The binder covers a mostly helical surface of the transcription antitermination protein NusB from unclassified Mycoplasmatales, where aromatic side chains lie among charged ones. It is a 73-residue minibinder that meets this surface mainly through its second helix. All structures and binding effects here are model predictions, not experimental findings.

Target sequence: MFRLDKRKIFLLYRYYLLDNVTKIENEYDEERIIWLNKFNTKKKYLEERIGVNLKRTFTFSCLPPLEKAILTYSGYEMLFNQNFGYERMIIDQTINFSKAYLEEEKYKYINKVLDLLLNKKKL

Starting binder: SEKEIEEKIVKEALRLAKEEFEKNNPSKAELQEFIGFKVIKLAKENGVPGSQNLHARIIDETMEKYEERYINQ

Folding the sequences together gives this model.
Amino acid sequence: MFRLDKRKIFLLYRYYLLDNVTKIENEYDEERIIWLNKFNTKKKYLEERIGVNLKRTFTFSCLPPLEKAILTYSGYEMLFNQNFGYERMIIDQTINFSKAYLEEEKYKYINKVLDLLLNKKKL
Amino acid sequence: SEKEIEEKIVKEALRLAKEEFEKNNPSKAELQEFIGFKVIKLAKENGVPGSQNLHARIIDETMEKYEERYINQ
């Protein structure tokens, strides 16, 4: 059973907000550091895959840091963290999180991007 | 003004953090995560865009004030 981990989203939020200029590994427990190291092996792939699903006028790098964190966290958990069969649950929980923390309309594009990422189909 | 909104968010995030950790002092990471999400949510409620470095500055200020008032004596 999958449960969205807000602590990991916040870790990625800080990572994107600080643009890697601050070493933050010493601030977190071993479990999150291990998770981060595994995430980092897929980070560029996730950013590229998410980027191709954005509107033509937007790039991944131009997204706000919290949106980057939400998309890459959920993409990683769906595709690479052995959550087979839970992908829809991950998206549903991500949308609920997005409704709580992002501007009222943003959850809609988050849903579309994650659905495209999961389906591996051209829109 | 932007400074007035910032002060409002810092004050409210401090109040919420004091309430949350009334019985047990948080680790630095726990405090930062709590304050971070409260600041993000309060900024949303006050119409502050999520793309500004304002969140980082407000989080840092709130952390410093919490540590000064409730941890460091």
């Amino acid at each position: 059973m999958f449960r969205l981990d807000k602590r990991k989203i916040f870790l990625l939020y800080r990572y994107y907000l600080l643009d890697n200029v601050t070493k933050i590994e010493n601030e977190y427990d071993e479990e999150r550091i291990i998770w981060l190291n595994k995430f980092n092996t897929k980070k560029k792939y996730l950013e590229e895959r998410i980027g191709v699903n954005l509107k033509r006028t937007f790039t991944f790098s131009c997204l706000p840091p919290l949106e980057k964190a939400i998309l890459t966290y959920s993409g990683y958990e769906m595709l690479f963290n052995q959550n087979f069969g839970y992908e829809r649950m991950i998206i549903d929980q991500t949308i609920n999180f997005s409704k709580a923390y992002l501007e009222e309309e943003k959850y809609k594009y988050i849903n579309k991007v994650l659905d495209l990422l999961l389906n591996k189909k051209k829109l | 003004s932007e400074k007035e909104i910032e002060e409002k968010i810092v004050k409210e995030a401090l109040r919420l953090a004091k309430e949350e950790f009334e019985k047990n002092n948080p680790s630095k990471a726990e405090l930062q995560e709590f304050i971070g999400f409260k600041v993000i949510k309060l900024a949303k409620e006050n119409g502050v865009p999520g793309s500004q470095n304002l969140h980082a500055r407000i989080i840092d200020e709130t952390m410093e004030k919490y540590e000064e008032r409730y941890i460091n004596q």

Mutations are always in the binder. Each design is compared with its parent, the best design so far, initially the starting binder.

## Design 1

Q: What does A29W do in helix 2?

A: Predicted affinity decreases. A29 rests against target Y28, while the tryptophan variant has no reliable pose. The large ring may not fit there.

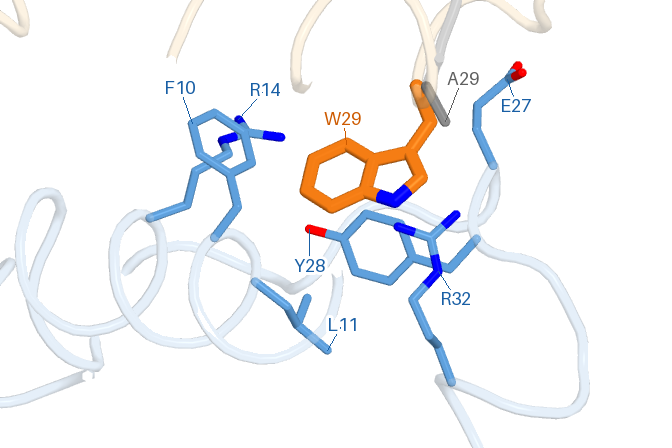
A29W near target Y28 and R32, with the old side chain gray, the new one orange and target residues blue. Here and below, any dashes link polar atoms that lie close in one sampled model; the description keeps to bonds found in a majority of the models.

## Design 2

Q: How do E33Q and F37L fare together in helix 2?

A: This is a far poorer predicted binder. In the parent, E33 lies against target R7 and F10 and forms a salt bridge with target R32, while F37 contacts target K6, F10, F97 and Y101. The variant cannot be placed confidently, and either mutation could be responsible.

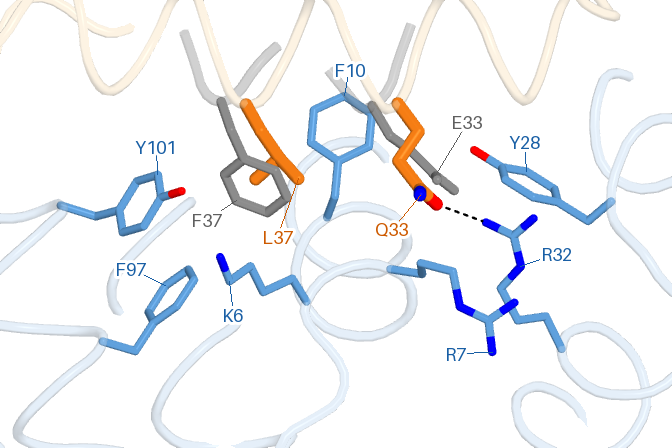
E33Q and F37L with target K6, R7, F10, R32 and Y101.

## Design 3

Q: What follows from I40V in helix 2 with N53T in helix 3?

A: Predicted affinity decreases sharply. I40 nestles against target Y13, L66 and Y101, whereas N53 has no lasting contact. The shorter valine may underfill that hydrophobic site, but the pose is uncertain and the effects are inseparable.

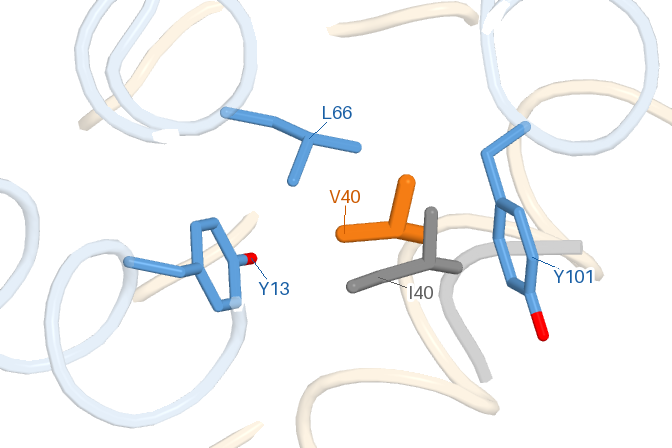
I40V with target Y13, L66 and Y101.

## Design 4

Q: What is the effect of E33I?

A: The result is a much poorer predicted binder, with no dependable pose. Isoleucine cannot pair with target R32, which suggests that nonpolar packing does not replace the glutamate's charge.

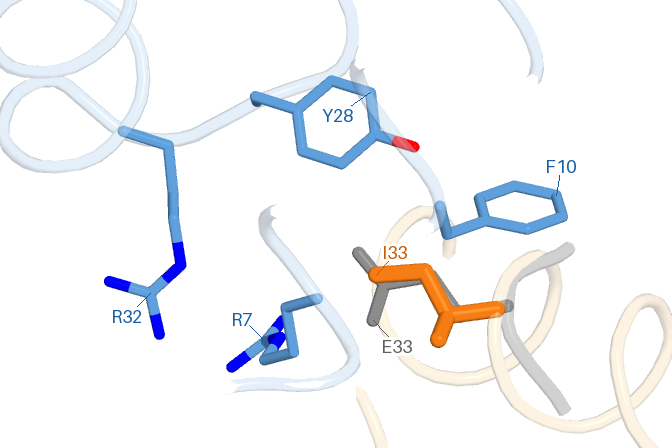
E33I with target R7, F10 and R32.

## Design 5

Q: What happens when F37L joins the loop mutation P49D?

A: Predicted affinity is essentially unchanged, so the parent stays. L37 reaches the same target residues as phenylalanine, suggesting that the ring is dispensable. P49 only grazed target E103, and D49 has no steady partner. Elsewhere, binder Q52 gains target P64 and binder A56 loses target L17.

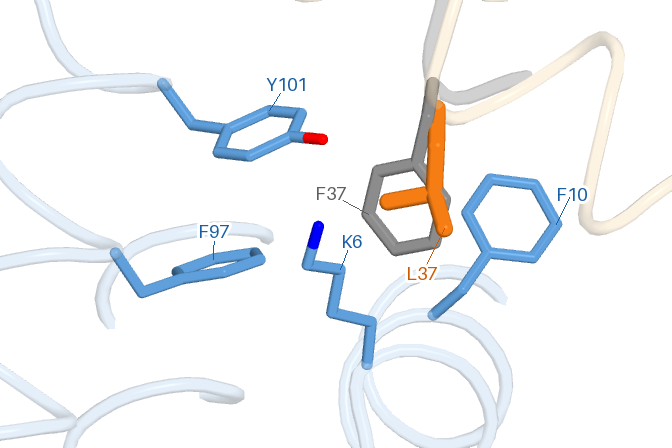
F37L with target K6, F10, F97 and Y101.

## Design 6

Q: How does A29M with K41R, both in helix 2, compare?

A: It is a poorer predicted binder. M29 keeps target Y28 and adds target R32, but R41 merely brushes target A100 and Y101, where lysine lay against Y101. Either the looser packing at 41 or the bulk at 29 could explain it.

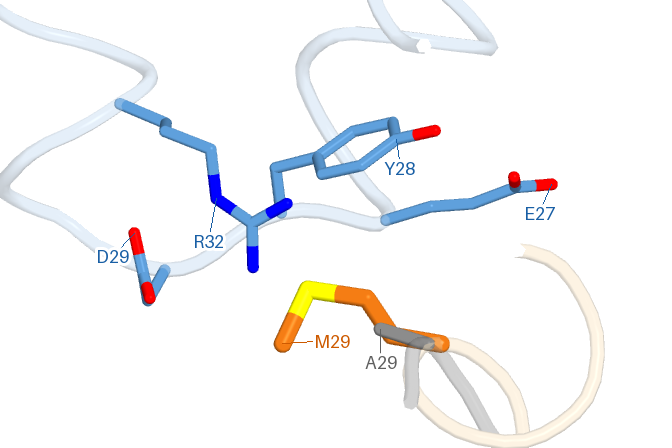
A29M with target Y28 and R32.

## Design 7

Q: What do E33Y and K44Y do in helix 2?

A: Predicted affinity decreases greatly, and the pose is unreliable. The parent's K44 hydrogen-bonds to the backbone of target K99, A100 and L102 and lies against Y101 and L102. The tyrosines remove both its amine and the charge that pairs with target R32, so blame cannot be divided.

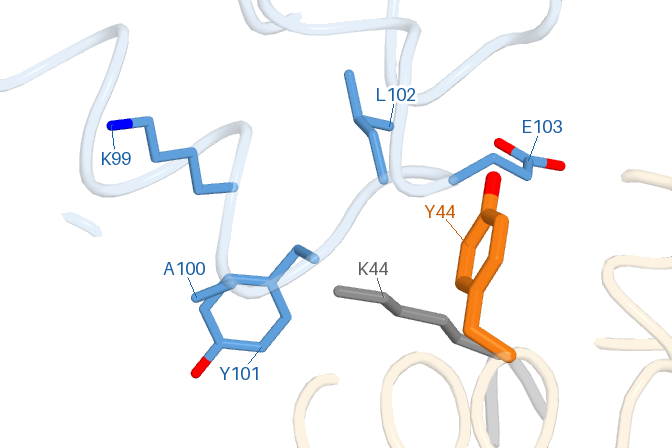
K44Y, laid onto the parent's pose, with target K99, A100, Y101 and L102.

## Design 8

Q: What does F37M do alone?

A: It makes a far poorer predicted binder, without a trustworthy pose. Methionine is hydrophobic but flexible and unbranched, and may fill the space by target F10 and Y101 less well than phenylalanine or leucine.

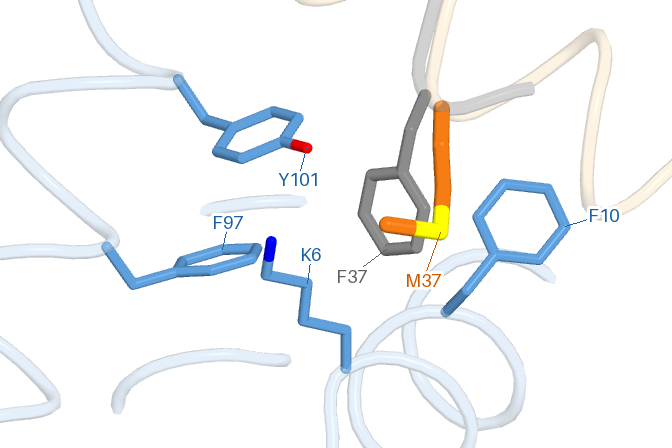
F37M with target K6, F10, F97 and Y101.

## Design 9

Q: And F37M with the loop mutation S51T?

A: Predicted affinity again decreases steeply. S51 has no regular target contact, and the variant's placement is uncertain. F37M alone suffices for such a loss, and threonine does not rescue it.

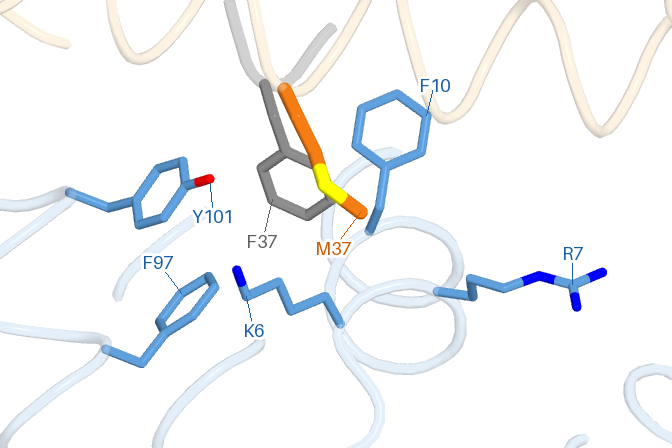
F37M with target K6, R7, F10 and Y101.

## Design 10

Q: How does E33Q fare by itself?

A: The design is a much poorer predicted binder and lacks a reliable pose. Glutamine keeps glutamate's shape without its charge, pointing to the salt bridge with target R32 as the key feature. This mutation could also account for design 2.

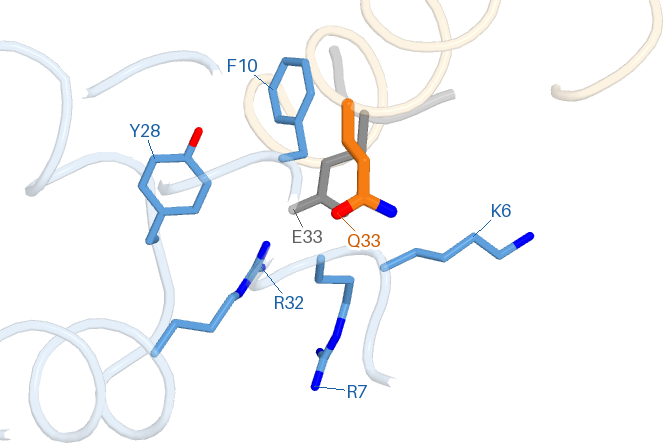
E33Q with target R7, F10 and R32.

## Design 11

Q: What comes of Q32L with F37L in helix 2?

A: Predicted affinity increases, and this becomes the parent. Binder L32 gives up glutamine's hydrogen bond to target R14 but still packs against F10 and R14. L37 retains target K6, F10 and Y101, losing F97. Leucine at 32 plausibly suits the aromatic face of F10, though Q32L is not tested alone.

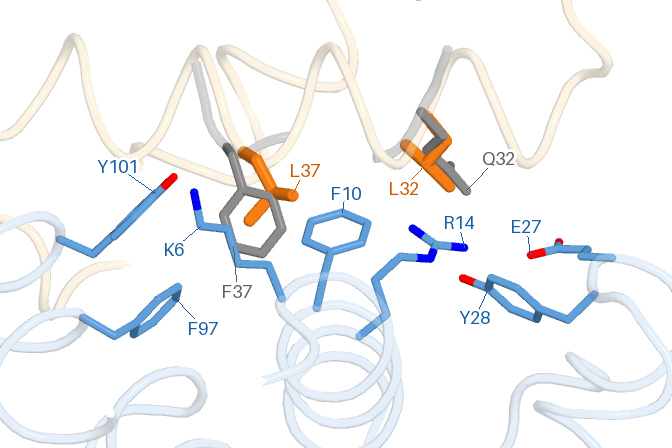
Q32L and F37L with target K6, F10, R14 and Y101.

## Design 12

Q: What do E33L and L37I do to this parent?

A: A large decrease in predicted affinity follows, with no convincing pose. E33 touches target R7, F10 and Y28 and pairs with target R32, a pairing leucine cannot make. Isoleucine also moves the branch at 37 nearer the backbone, and its share is unknown.

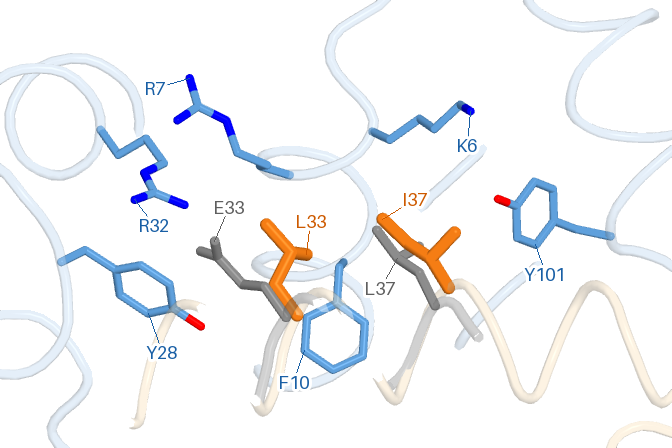
E33L and L37I, laid onto the parent's pose, with target K6, F10, R32 and Y101.

## Design 13

Q: What is the effect of K44Y alone?

A: This is a far poorer predicted binder, and its pose is doubtful. The parent's K44 hydrogen-bonds to the backbone of target K99 and lies against L102. A rigid ring probably cannot imitate that flexible, amine-tipped chain.

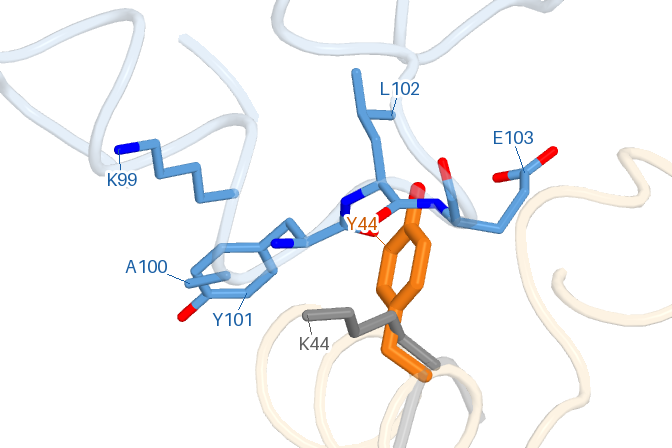
K44Y, laid onto the parent's pose, with target K99, Y101 and L102.

## Design 14

Q: How does L37V compare?

A: Predicted affinity decreases greatly, and no dependable pose emerges. Valine may be too short to cover target K6, F10 and Y101. Leucine and phenylalanine both branch one carbon farther out, a shape that valine and methionine lack.

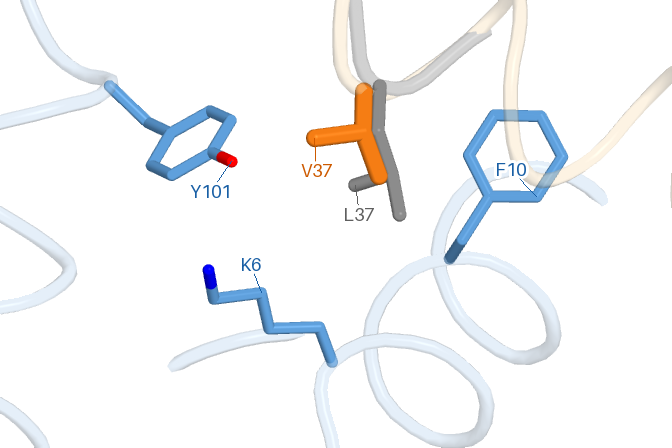
L37V, laid onto the parent's pose, with target K6, F10 and Y101.

## Design 15

Q: What does I40L do?

A: It gives a better predicted binder and is carried forward. L40 keeps this parent's contacts with target F10, Y13 and Y101 and also reaches L66. The two side chains are the same size, so shape is the likely reason. Elsewhere, target E27 exchanges binder A29 for L32, and binder P49 settles against target E103.

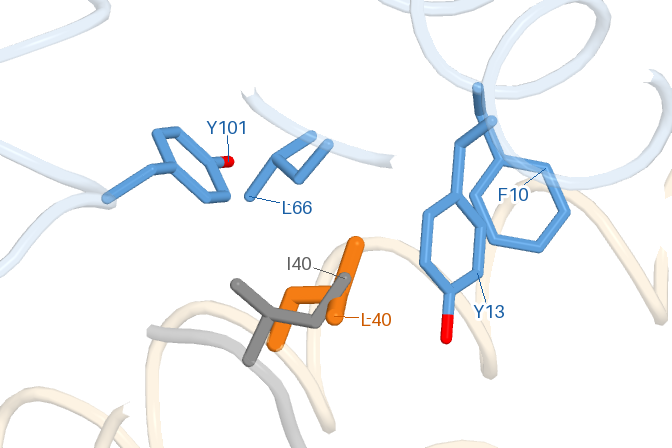
I40L with target F10, Y13, L66 and Y101.

## Design 16

Q: What follows from L32W with K44M?

A: Predicted affinity decreases sharply, and the binder shifts. W32 keeps target F10 but trades E27 and Y28 for R14. M44 loses the hydrogen bond to target K99 and the packing against Y101 and L102, retaining only A100. Binder P49 and Q52 also lose target E103 and P65, respectively. Either mutation could drive the shift.

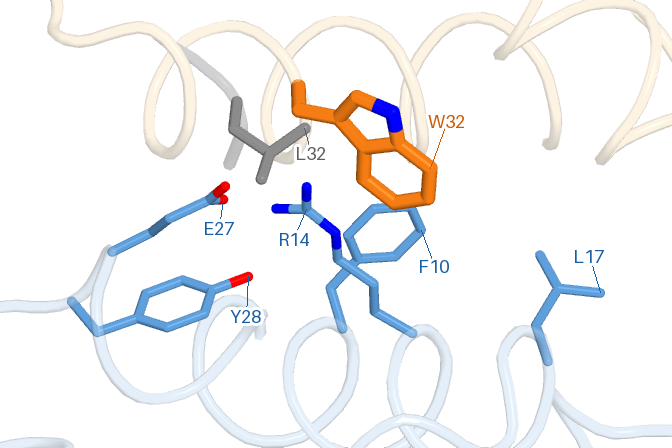
L32W with target F10, R14, E27 and Y28.

## Design 17

Q: How do E30D in helix 2 and H55Q in helix 3 fare?

A: The pair makes a better predicted binder, which becomes the parent. E30 had no steady contact, but D30 forms a salt bridge with target R32. Q55, like histidine, only skims target Y13. Binder A29, A56 and I59 gain target R32, L17 and Y13, respectively, while P49 loosens from target E103. The salt bridge is a plausible cause, though neither mutation is isolated.

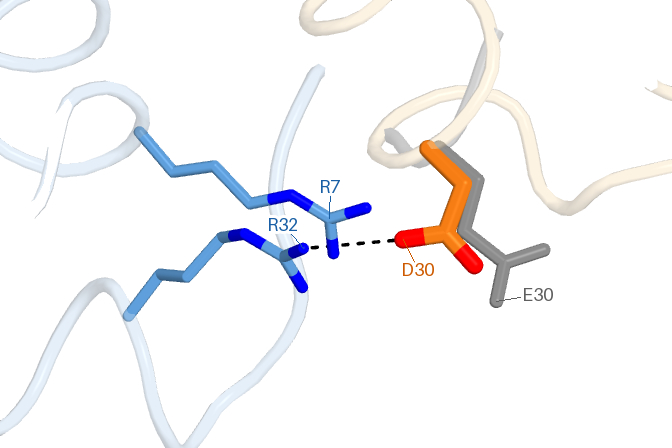
E30D with target R7 and R32.

## Design 18

Q: What happens with E33T and P49G?

A: Predicted affinity decreases greatly. T33 still touches target R7 and F10 but loses Y28 and R32, including the salt bridge. G49 grazes target E103 as proline did. Binder A29, L32 and K44 lose target R32, Y28 and A100, respectively. The missing charge fits the other results at 33, although glycine may contribute.

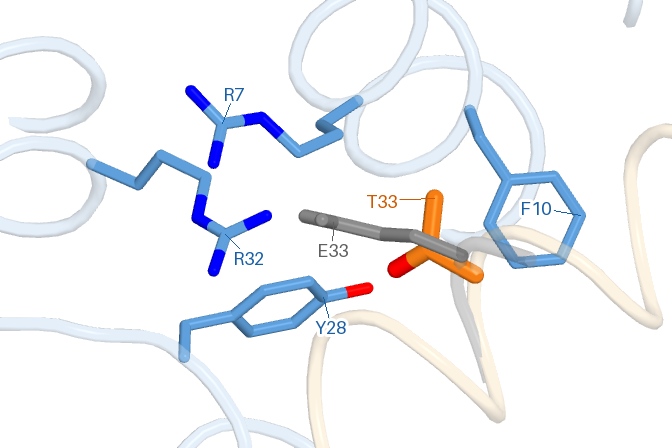
E33T with target R7, F10, Y28 and R32.

## What this target wants

The best overall is design 17, carrying E30D, Q32L, F37L, I40L and H55Q. It is a far better predicted binder than the start, with a confidently modelled interface.

Its sequence: SEKEIEEKIVKEALRLAKEEFEKNNPSKADLLEFIGLKVLKLAKENGVPGSQNLQARIIDETMEKYEERYINQ

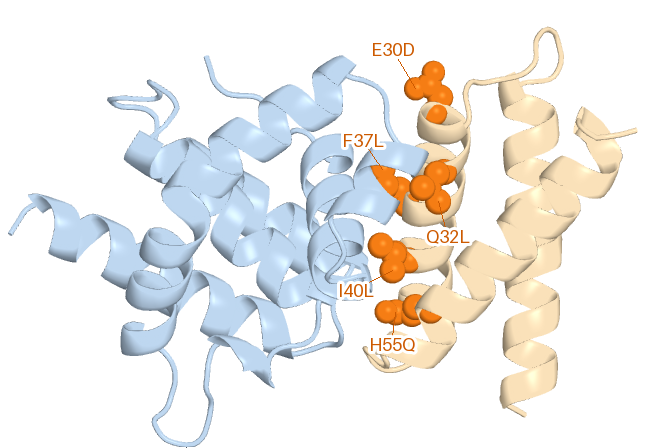
The whole final complex, with the target pale blue, the binder pale orange and side chains that differ from the start as orange spheres.

The predictions favor a hydrophobic stripe on helix 2, with leucines at binder positions 32, 37 and 40 around target F10 and L40 extending to target Y13, L66 and Y101. Charged residues flank it. At one end, binder E33 pairs with target R32, joined by D30. At the other, binder K44 hydrogen-bonds to the backbone of target K99, and K41 lies against target Y101.

Further contacts are present but not tested directly. Binder G50 hydrogen-bonds through its backbone to target E103, Q52 and A56 meet target L17, I59 meets target F10 and Y13, and D60 pairs with target R14.

The predictions disfavor removing the charge at binder position 33, tyrosine at 44, methionine or valine at 37, and tryptophan in place of the small alanine at 29. At the hydrophobic positions, side-chain shape appears to matter as well as greasiness.